# Supplementary Note: Sequential Edits to a Minibinder Against a Bacterial Outer Membrane Beta-Barrel Protein

Target, an outer membrane protein beta-barrel domain-containing protein from Gammaproteobacteria (possibly one domain of it): MHKILIPLLMLSTSFSSAANSYTADTYYVGVDYMLTDIDISGENAKPGMTGIRFGASNNNIAFEAQYLISNKTDNIYRMEFDLENSKALYLVMQSDTMQGFHFDVALGYAENELAVTGPEFTYNGTEKYSGFSWNISIQQEIPFIPNTQVRLAYQSLFKNDDFDISGIALGLTYQF
Starting binder, a 69-residue minibinder: DKMNMGNVFTLIKMMKEFKMKLLKNKDPGIRAKLRAESKEKVRAKLGNVLSDEQIDLHLSYVEEYVAAQ

Co-folded model of the target and the binder:
């Protein structure tokens, strides 16, 4: 009992100190449309998604939440695939900005809800897939519109031995 | 009894295999044989969750895709 208690107390103290040190310089919100690719054994469904991002940045490191919802479905052999939603948390490493341009690398975790409907509604199913998620992006300030950037990203929402979910997102980021 | 996502992934893999076999051989007699073989494989693996009618429907969609090439 006492051998476990002391490490737990030390871990708790360390976490508290780290939390007290973080201060955000900048907050941001974003909106995106994602052209999604669900690859199952080399067959592809390309549903569309709309989403929001919210983040806090300090010294080129950000913590970001992303929420995507289904906008459009797509078929593989007349099986309809719907990526109903995706919820993710990322640690984002941001480059310095040069002439309004910067790039980012994000690493984190996503939970994805995937639904399928058979041809002529003969069957349906829904399942959640969670795991490691990452994206890379570039952002460019919009001339004459302060604190606003256009974002282009490649996102990996999920990958395992059976299938993967990835795609290209285009959006806007507003800093405040 | 109920189609799950693992069954769906299996079905897509089997339909892709059938597609690839059709693309490799255009002879109608051989294609009919390939269809019959694919149907038996799908029935063996997924017959507990798909009826013969559903299996035929999926095979026909693959043939439709190949015909559009």
């Amino acid at each position: 009992m006492h051998k476990i208690l002391i490490p737990l107390l030390m871990l708790s103290t360390s976490f508290s100190s780290a939390a007290n040190s973080y201060t955000a310089d900048t907050y941001y919100v974003g909106v995106d449309y994602m052209l999604t690719d669900i690859d199952i054994s080399g067959e592809n469904a390309k549903p569309g998604m709309t989403g929001i991002r919210f983040g806090a940045s300090n010294n080129n490191i950000a913590f970001e939440a992303q929420y995507l919802i289904s906008n459009k479905t797509d078929n593989i052999y007349r099986m309809e695939f719907d990526l109903e939603n995706s919820k993710a948390l990322y640690l984002v490493m941001q480059s310095d900005t040069m002439q309004g341009f910067h790039f980012d690398v994000a690493l984190g975790y996503a939970e994805n809800e995937l639904a399928v409907t058979g041809p002529e509604f003969t069957y349906n199913g829904t399942e959640k897939y969670s795991g490691f998620s990452w994206n890379i992006s570039i952002q460019q300030e919009i001339p004459f519109i302060p604190n606003t950037q256009v974002r282009l990203a490649y996102q990996s929402l999920f990958k395992n031995d059976d299938f993967d979910i990835s795609g290209i997102a285009l959006g806007l980021t507003y800093q405040f | 009894d109920k189609m799950n996502m693992g069954n769906v992934f299996t079905l897509i893999k089997m339909m892709k295999e059938f597609k690839m076999k059709l693309l490799k051989n255009k002879d109608p007699g051989i294609r009919a044989k390939l269809r019959a073989e694919s149907k038996e494989k799908v029935r063996a693996k997924l017959g507990n969750v798909l009826s013969d009618e559903q299996i035929d429907l999926h095979l026909s969609y693959v043939e439709e895709y190949v015909a559009a090439q």

Proteins of this kind sit in the outer membrane of Gram-negative bacteria as closed barrels of beta-strands. Every complex described here is a computed model, and every verdict on binding is drawn from such models, not from an experiment.

The site combines strand residues of the target (I40, E43, I76, M79, F81, L114, V116, G125, T126, E127, Y129) with loop residues (S41, G42, Y77, R78, P119, E120, T122, Y123, D162, F163). It is largely greasy and aromatic, with charges at E43, R78, E127 and D162. The binder meets it with helix 1, roughly M5 to K19, and helix 3, roughly Q54 to Y65. Each mutant below is compared with the incumbent, the best design so far, which at first is the starting binder.

## 1. F9->E and Q54->E

Binder F9, on helix 1, lies against target I40, Y129, D162 and F163. Q54, on helix 3, makes only marginal contact with T122 and Y123. This mutant changes both to glutamate.

The result is a large predicted loss, and the incumbent stays. E9 keeps I40 and D162 but loses both aromatic neighbors, while E54 now meets F121. A likely reason is that E9 places a negative charge close to the negative D162 in place of a greasy ring.

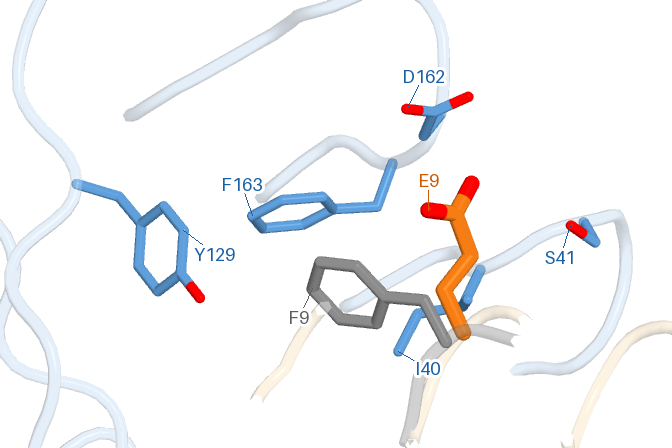
Close-up of F9->E, with the old side chain in gray, the new one in orange and target residues I40, S41, Y129, D162 and F163 in blue. Throughout, dashed lines are the polar contacts of just the one model drawn; the text counts only contacts that most of the models share.

## 2. K16->L and E64->A

On helix 1, K16 reaches target E43, and its side chain hydrogen-bonds to the backbone of S41. On helix 3, E64 forms a salt bridge with R78. The edits put leucine at 16 and alanine at 64.

This mutant is predicted to destabilize the complex strongly, so it is not carried forward. L16 still rests against E43 but has no hydrogen bond, and A64 has no steady contact with the target. The loss probably reflects the missing polar and charged interactions, though the pair cannot be separated.

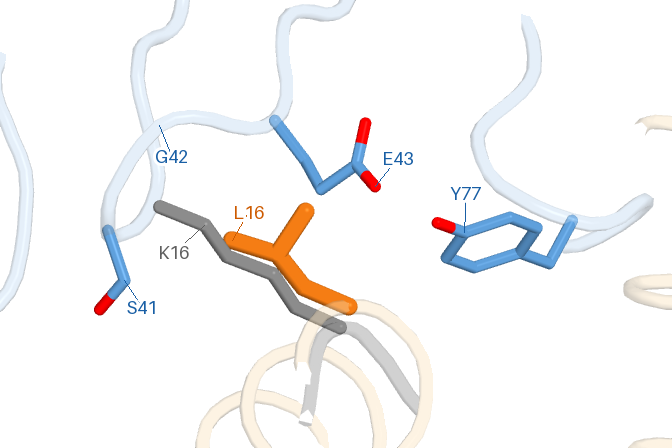
Close-up of K16->L with target residues S41, G42, E43 and Y77.

## 3. M5->Q and F9->V

M5 touches target L114, V116, E127 and Y129 from the start of helix 1. F9 again contributes its contacts with I40, Y129, D162 and F163. Here M5 becomes glutamine and F9 becomes valine.

Again the predicted loss is large, and the incumbent is unchanged. Q5 retains Y129 and gains a hydrogen bond from its own backbone to E127, but it leaves L114 and V116. V9 keeps only I40 and D162. New contacts elsewhere, including a salt bridge from binder K13 to D162, do not make up the difference. The shared theme seems to be lost hydrophobic contact.

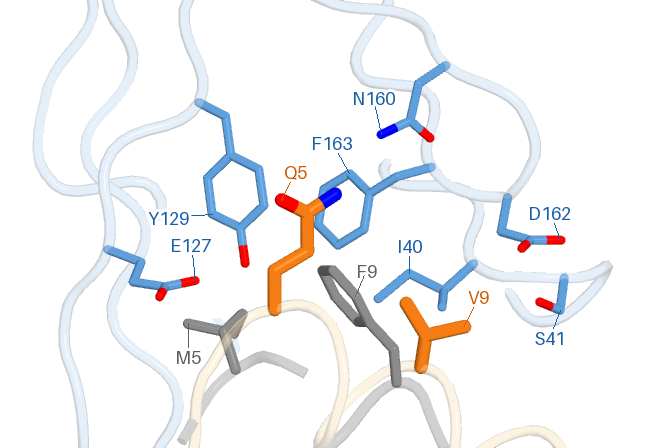
Close-up of M5->Q and F9->V with target residues I40, S41, E127, Y129, N160, D162 and F163.

## 4. K16->R and K41->L

K16 has the same contacts as before: E43 and the backbone of S41. K41, on helix 2, has no steady contact with the target. The edits are arginine at 16 and leucine at 41.

A predicted gain follows, and this mutant becomes the incumbent, carrying R16 and L41 forward. The R16 side chain hydrogen-bonds to the backbone of both S41 and G42 and forms a salt bridge with E43. L41 still touches nothing on the target. Arginine's larger charged group, able to make several hydrogen bonds, plausibly suits this polar corner, but a contribution from L41 within the binder cannot be excluded.

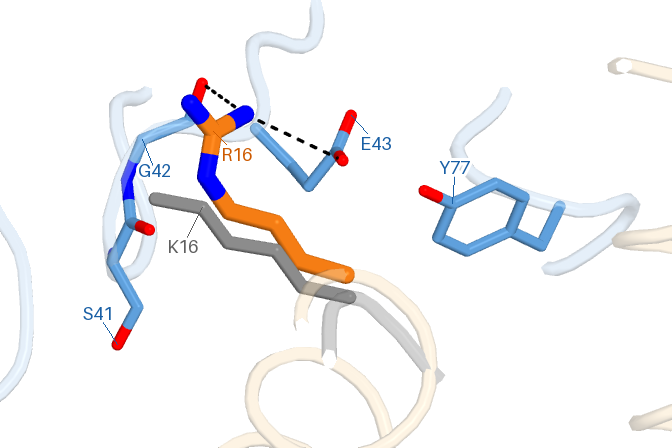
Close-up of K16->R with target residues S41, G42, E43 and Y77.

## 5. N4->Y and Y61->R

N4, in the loop before helix 1, only grazes target Y123. Y61, on helix 3, covers R78 and P119. This mutant places tyrosine at 4 and arginine at 61.

It is predicted to destabilize the complex, and the incumbent holds. Y4 does no more than N4 did. R61 stays near R78 but loses P119, and the likely problem is two positive charges held close together.

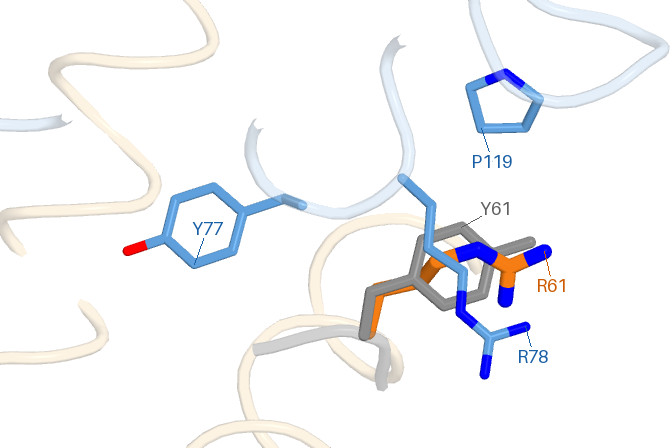
Close-up of Y61->R with target residues Y77, R78 and P119.

## 6. L50->K and Q54->L

L50, in the loop before helix 3, has a slight contact with target T122, which Q54 also touches. The edits are lysine at 50 and leucine at 54.

The prediction is essentially level, so the incumbent remains. K50 has a slight contact with Y123, while L54 meets both T122 and Y123. Binder D1 and M3 gain backbone hydrogen bonds to N124, yet V8 leaves Y123 and L11 leaves M79. These gains and losses may simply offset each other.

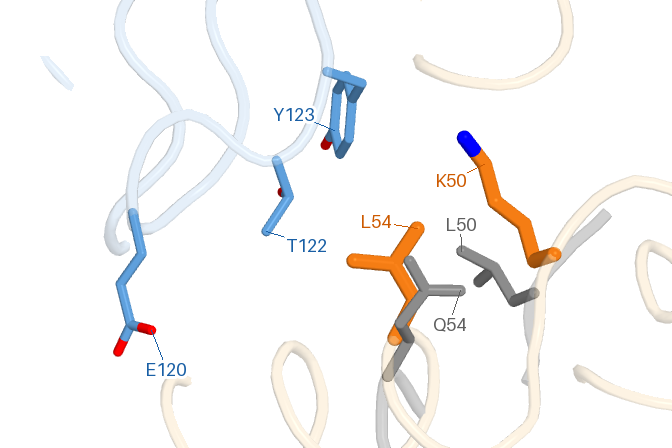
Close-up of Q54->L and L50->K with target residues E120, T122 and Y123.

## 7. F9->I and E64->K

F9 holds its place among I40, Y129, D162 and F163, and E64 keeps its salt bridge with R78. Isoleucine replaces the first, lysine the second.

Predicted binding falls sharply, and neither edit is kept. I9 still reaches I40, D162 and F163 but not Y129. K64 has no steady contact, as expected for a positive side chain facing R78. Both the missing ring and the missing salt bridge could matter.

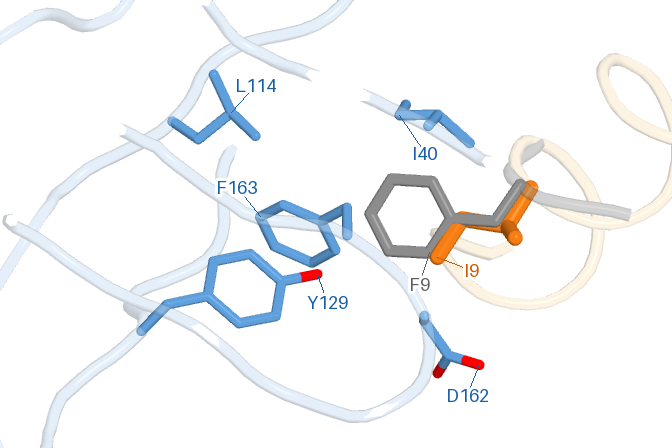
Close-up of F9->I with target residues I40, L114, Y129, D162 and F163.

## 8. F9->G and Y65->H

This mutant swaps F9, with its four target contacts, for glycine. It also changes Y65, which lies against target Y77 near the end of helix 3, to histidine.

A large predicted loss results, and the incumbent stands. G9 has only a backbone hydrogen bond to S41, H65 has no steady contact, and the whole binder shifts on the target. Removing the entire side chain at position 9 probably leaves this region poorly filled.

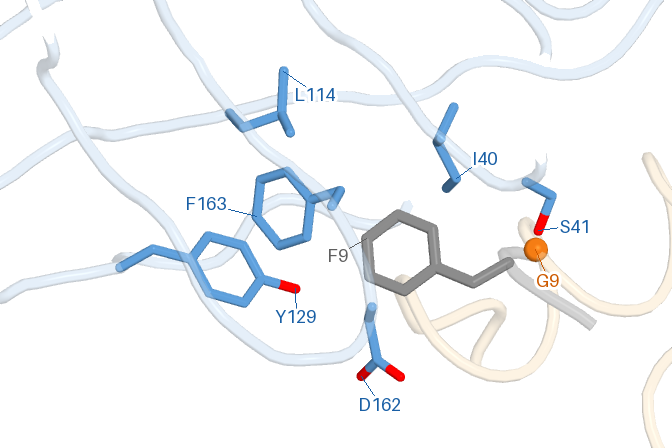
Close-up of F9->G with target residues I40, S41, L114, Y129, D162 and F163.

## 9. F9->V and I12->V

I12 sits one helical turn after F9 and is surrounded by target I40, E43, I76, M79 and F81. Both F9 and I12 become valine.

The complex is predicted to be much less stable, and the incumbent is retained. V9 keeps I40 and D162, while V12 loses M79 and F81. Smaller side chains likely cover less of the greasy surface, but the two positions share the blame.

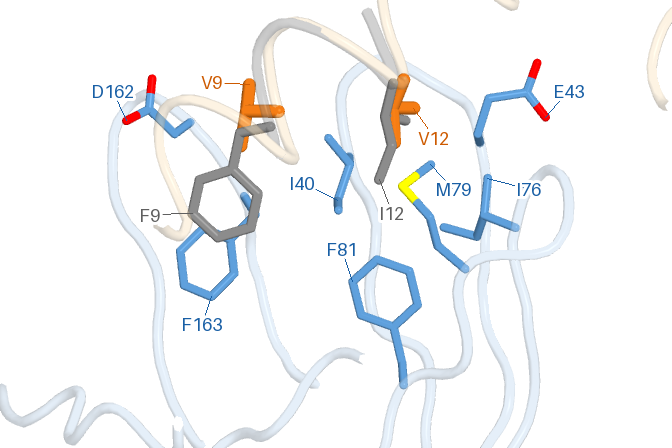
Close-up of I12->V and F9->V with target residues I40, E43, I76, M79, F81, D162 and F163.

## 10. R16->Y and Y65->D

R16 contributes its salt bridge with E43 and its side-chain hydrogen bonds to the S41 and G42 backbone. Y65 lies against Y77. The edits are tyrosine at 16 and aspartate at 65.

This is a predicted loss, and R16 and Y65 remain. Y16 still touches G42 and E43 but makes neither the hydrogen bonds nor the salt bridge. D65 keeps Y77 but comes close to E43, a like charge. Replacing a positive residue beside E43 while adding a negative one is a plausible cause.

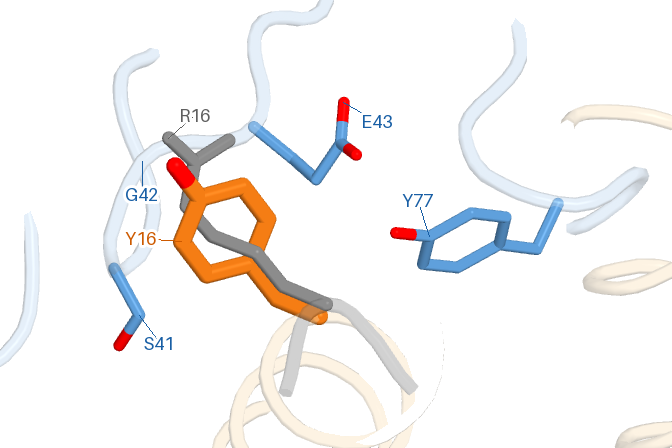
Close-up of R16->Y with target residues S41, G42, E43 and Y77.

## 11. F9->I and I12->L

F9 and I12, with the contacts already described, change together to isoleucine and leucine.

Once more the predicted loss is large, leaving the incumbent in place. I9 misses Y129. L12 trades E43 for Y77 and keeps I40, I76, M79 and F81, so position 12 remains well buried. The lost aromatic ring at 9 is the likelier culprit, although R16 also loses its hydrogen bond to S41.

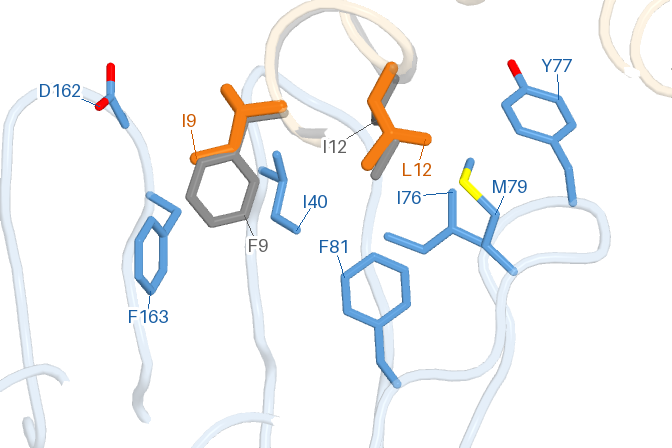
Close-up of I12->L and F9->I with target residues I40, I76, Y77, M79, F81, D162 and F163.

## 12. L11->Y and E64->A

L11, on helix 1, contacts target M79, and E64 pairs with R78. Tyrosine goes in at 11 and alanine at 64.

The mutant shows a predicted loss and is set aside. Y11 still meets M79, whereas A64 touches nothing steadily. The lost salt bridge fits the result, but I12 also leaves M79 and K19 leaves Y77, so the cause is not isolated.

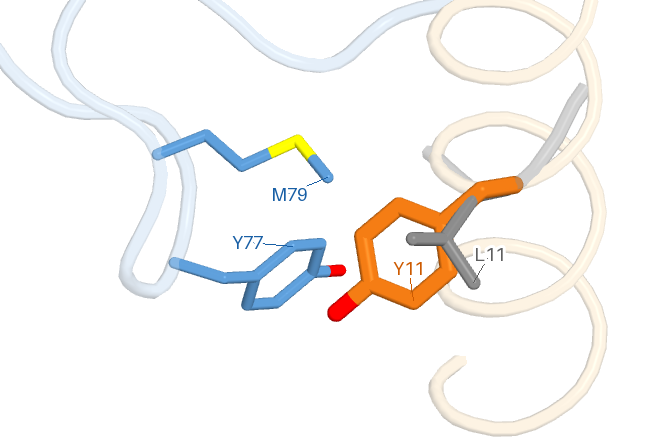
Close-up of L11->Y with target residues Y77 and M79.

## 13. H58->V and Y61->V

Two neighbors on helix 3 change to valine: H58, which touches target T122, and Y61, which covers R78 and P119.

Predicted binding is about the same, and the incumbent stays. V58 moves to F121, and V61 meets Y77 and R78 but not P119. Neither edit adds a charge, which may be why this stretch tolerates them.

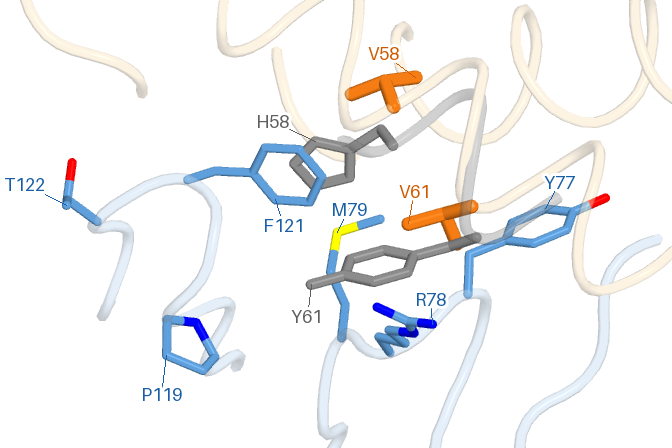
Close-up of Y61->V and H58->V with target residues Y77, R78, M79, P119, F121 and T122.

## 14. H58->L and Y65->D

H58 touches T122, and Y65 lies against Y77. This time they become leucine and aspartate.

The pair is predicted to stabilize the complex, so L58 and D65 join R16 and L41 in the new incumbent. L58 has only a faint contact with P119, and D65 keeps Y77. Elsewhere, F9 gains L114 and M15 gains M79. The contacts at the edited positions do not explain the gain, and neither edit can claim it alone.

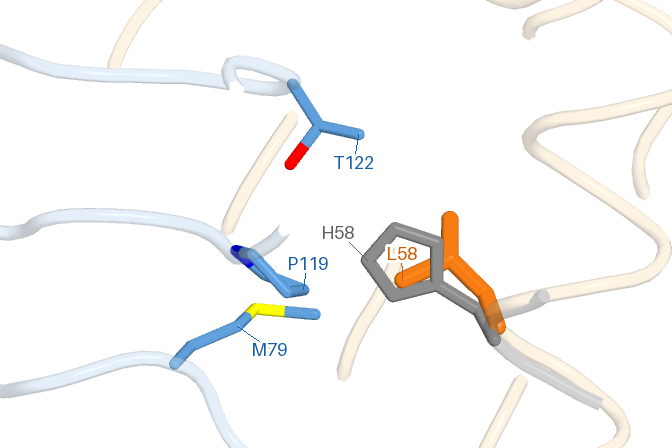
Close-up of H58->L with target residues M79, P119 and T122.

## 15. I12->L and R16->K

I12 occupies its pocket of I40, E43, I76, M79 and F81, and R16 holds E43, S41 and G42. The edits are leucine at 12 and lysine at 16.

A predicted loss follows, and the incumbent is kept. L12 again exchanges E43 for Y77. K16 retains the salt bridge and the hydrogen bond to G42 but loses the one to S41, consistent with lysine's smaller hydrogen-bonding capacity. F9 also leaves L114, and M15 leaves M79.

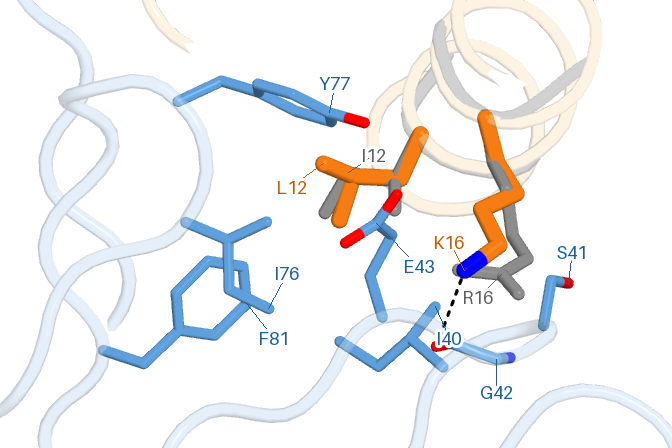
Close-up of I12->L and R16->K with target residues I40, S41, G42, E43, I76, Y77 and F81.

## Final design

The overall best is mutant 14, which carries K16->R, K41->L, H58->L and Y65->D and shows a large predicted gain over the starting binder.

Final binder: DKMNMGNVFTLIKMMREFKMKLLKNKDPGIRAKLRAESKELVRAKLGNVLSDEQIDLLLSYVEEDVAAQ

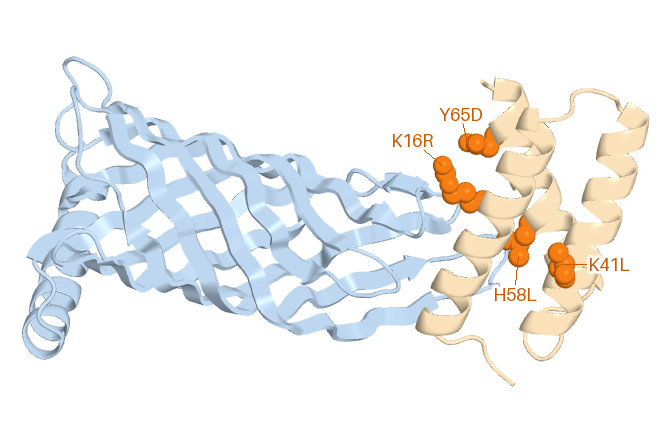
The whole final complex, with the target in pale blue, the binder in pale orange and the side chains that differ from the start as orange spheres.

## What this target wants from a binder

The predictions favor a greasy, aromatic anchor at binder position 9, set among target I40, Y129, D162 and F163. Glutamate, valine, isoleucine and glycine all come with large losses there and all lose Y129, though always alongside a second edit. Position 12 favors a bulky aliphatic residue against I40, I76, M79 and F81; isoleucine is the safest choice, since valine and leucine appear only in losing pairs. At position 5, methionine is favored over glutamine, on the evidence of one paired edit.

Position 16 favors a positive side chain that can also hydrogen-bond, beside E43 and the S41 and G42 backbone. Arginine looks better than lysine, while leucine and tyrosine give up the salt bridge. At position 64, a negative side chain opposite R78 is favored, because every mutant that loses it is predicted to be worse, again with partner edits.

Helix 3 is more forgiving at positions 54, 58 and 61, where some uncharged swaps cost little. Arginine at 61, near R78, is best avoided. Aspartate at 65 appears in one losing and one winning pair, so its value seems to depend on context, perhaps on keeping a positive residue at 16. Overall, the predictions favor filling the greasy surface, matching each charge with its opposite, and keeping like charges away from D162, R78 and E43.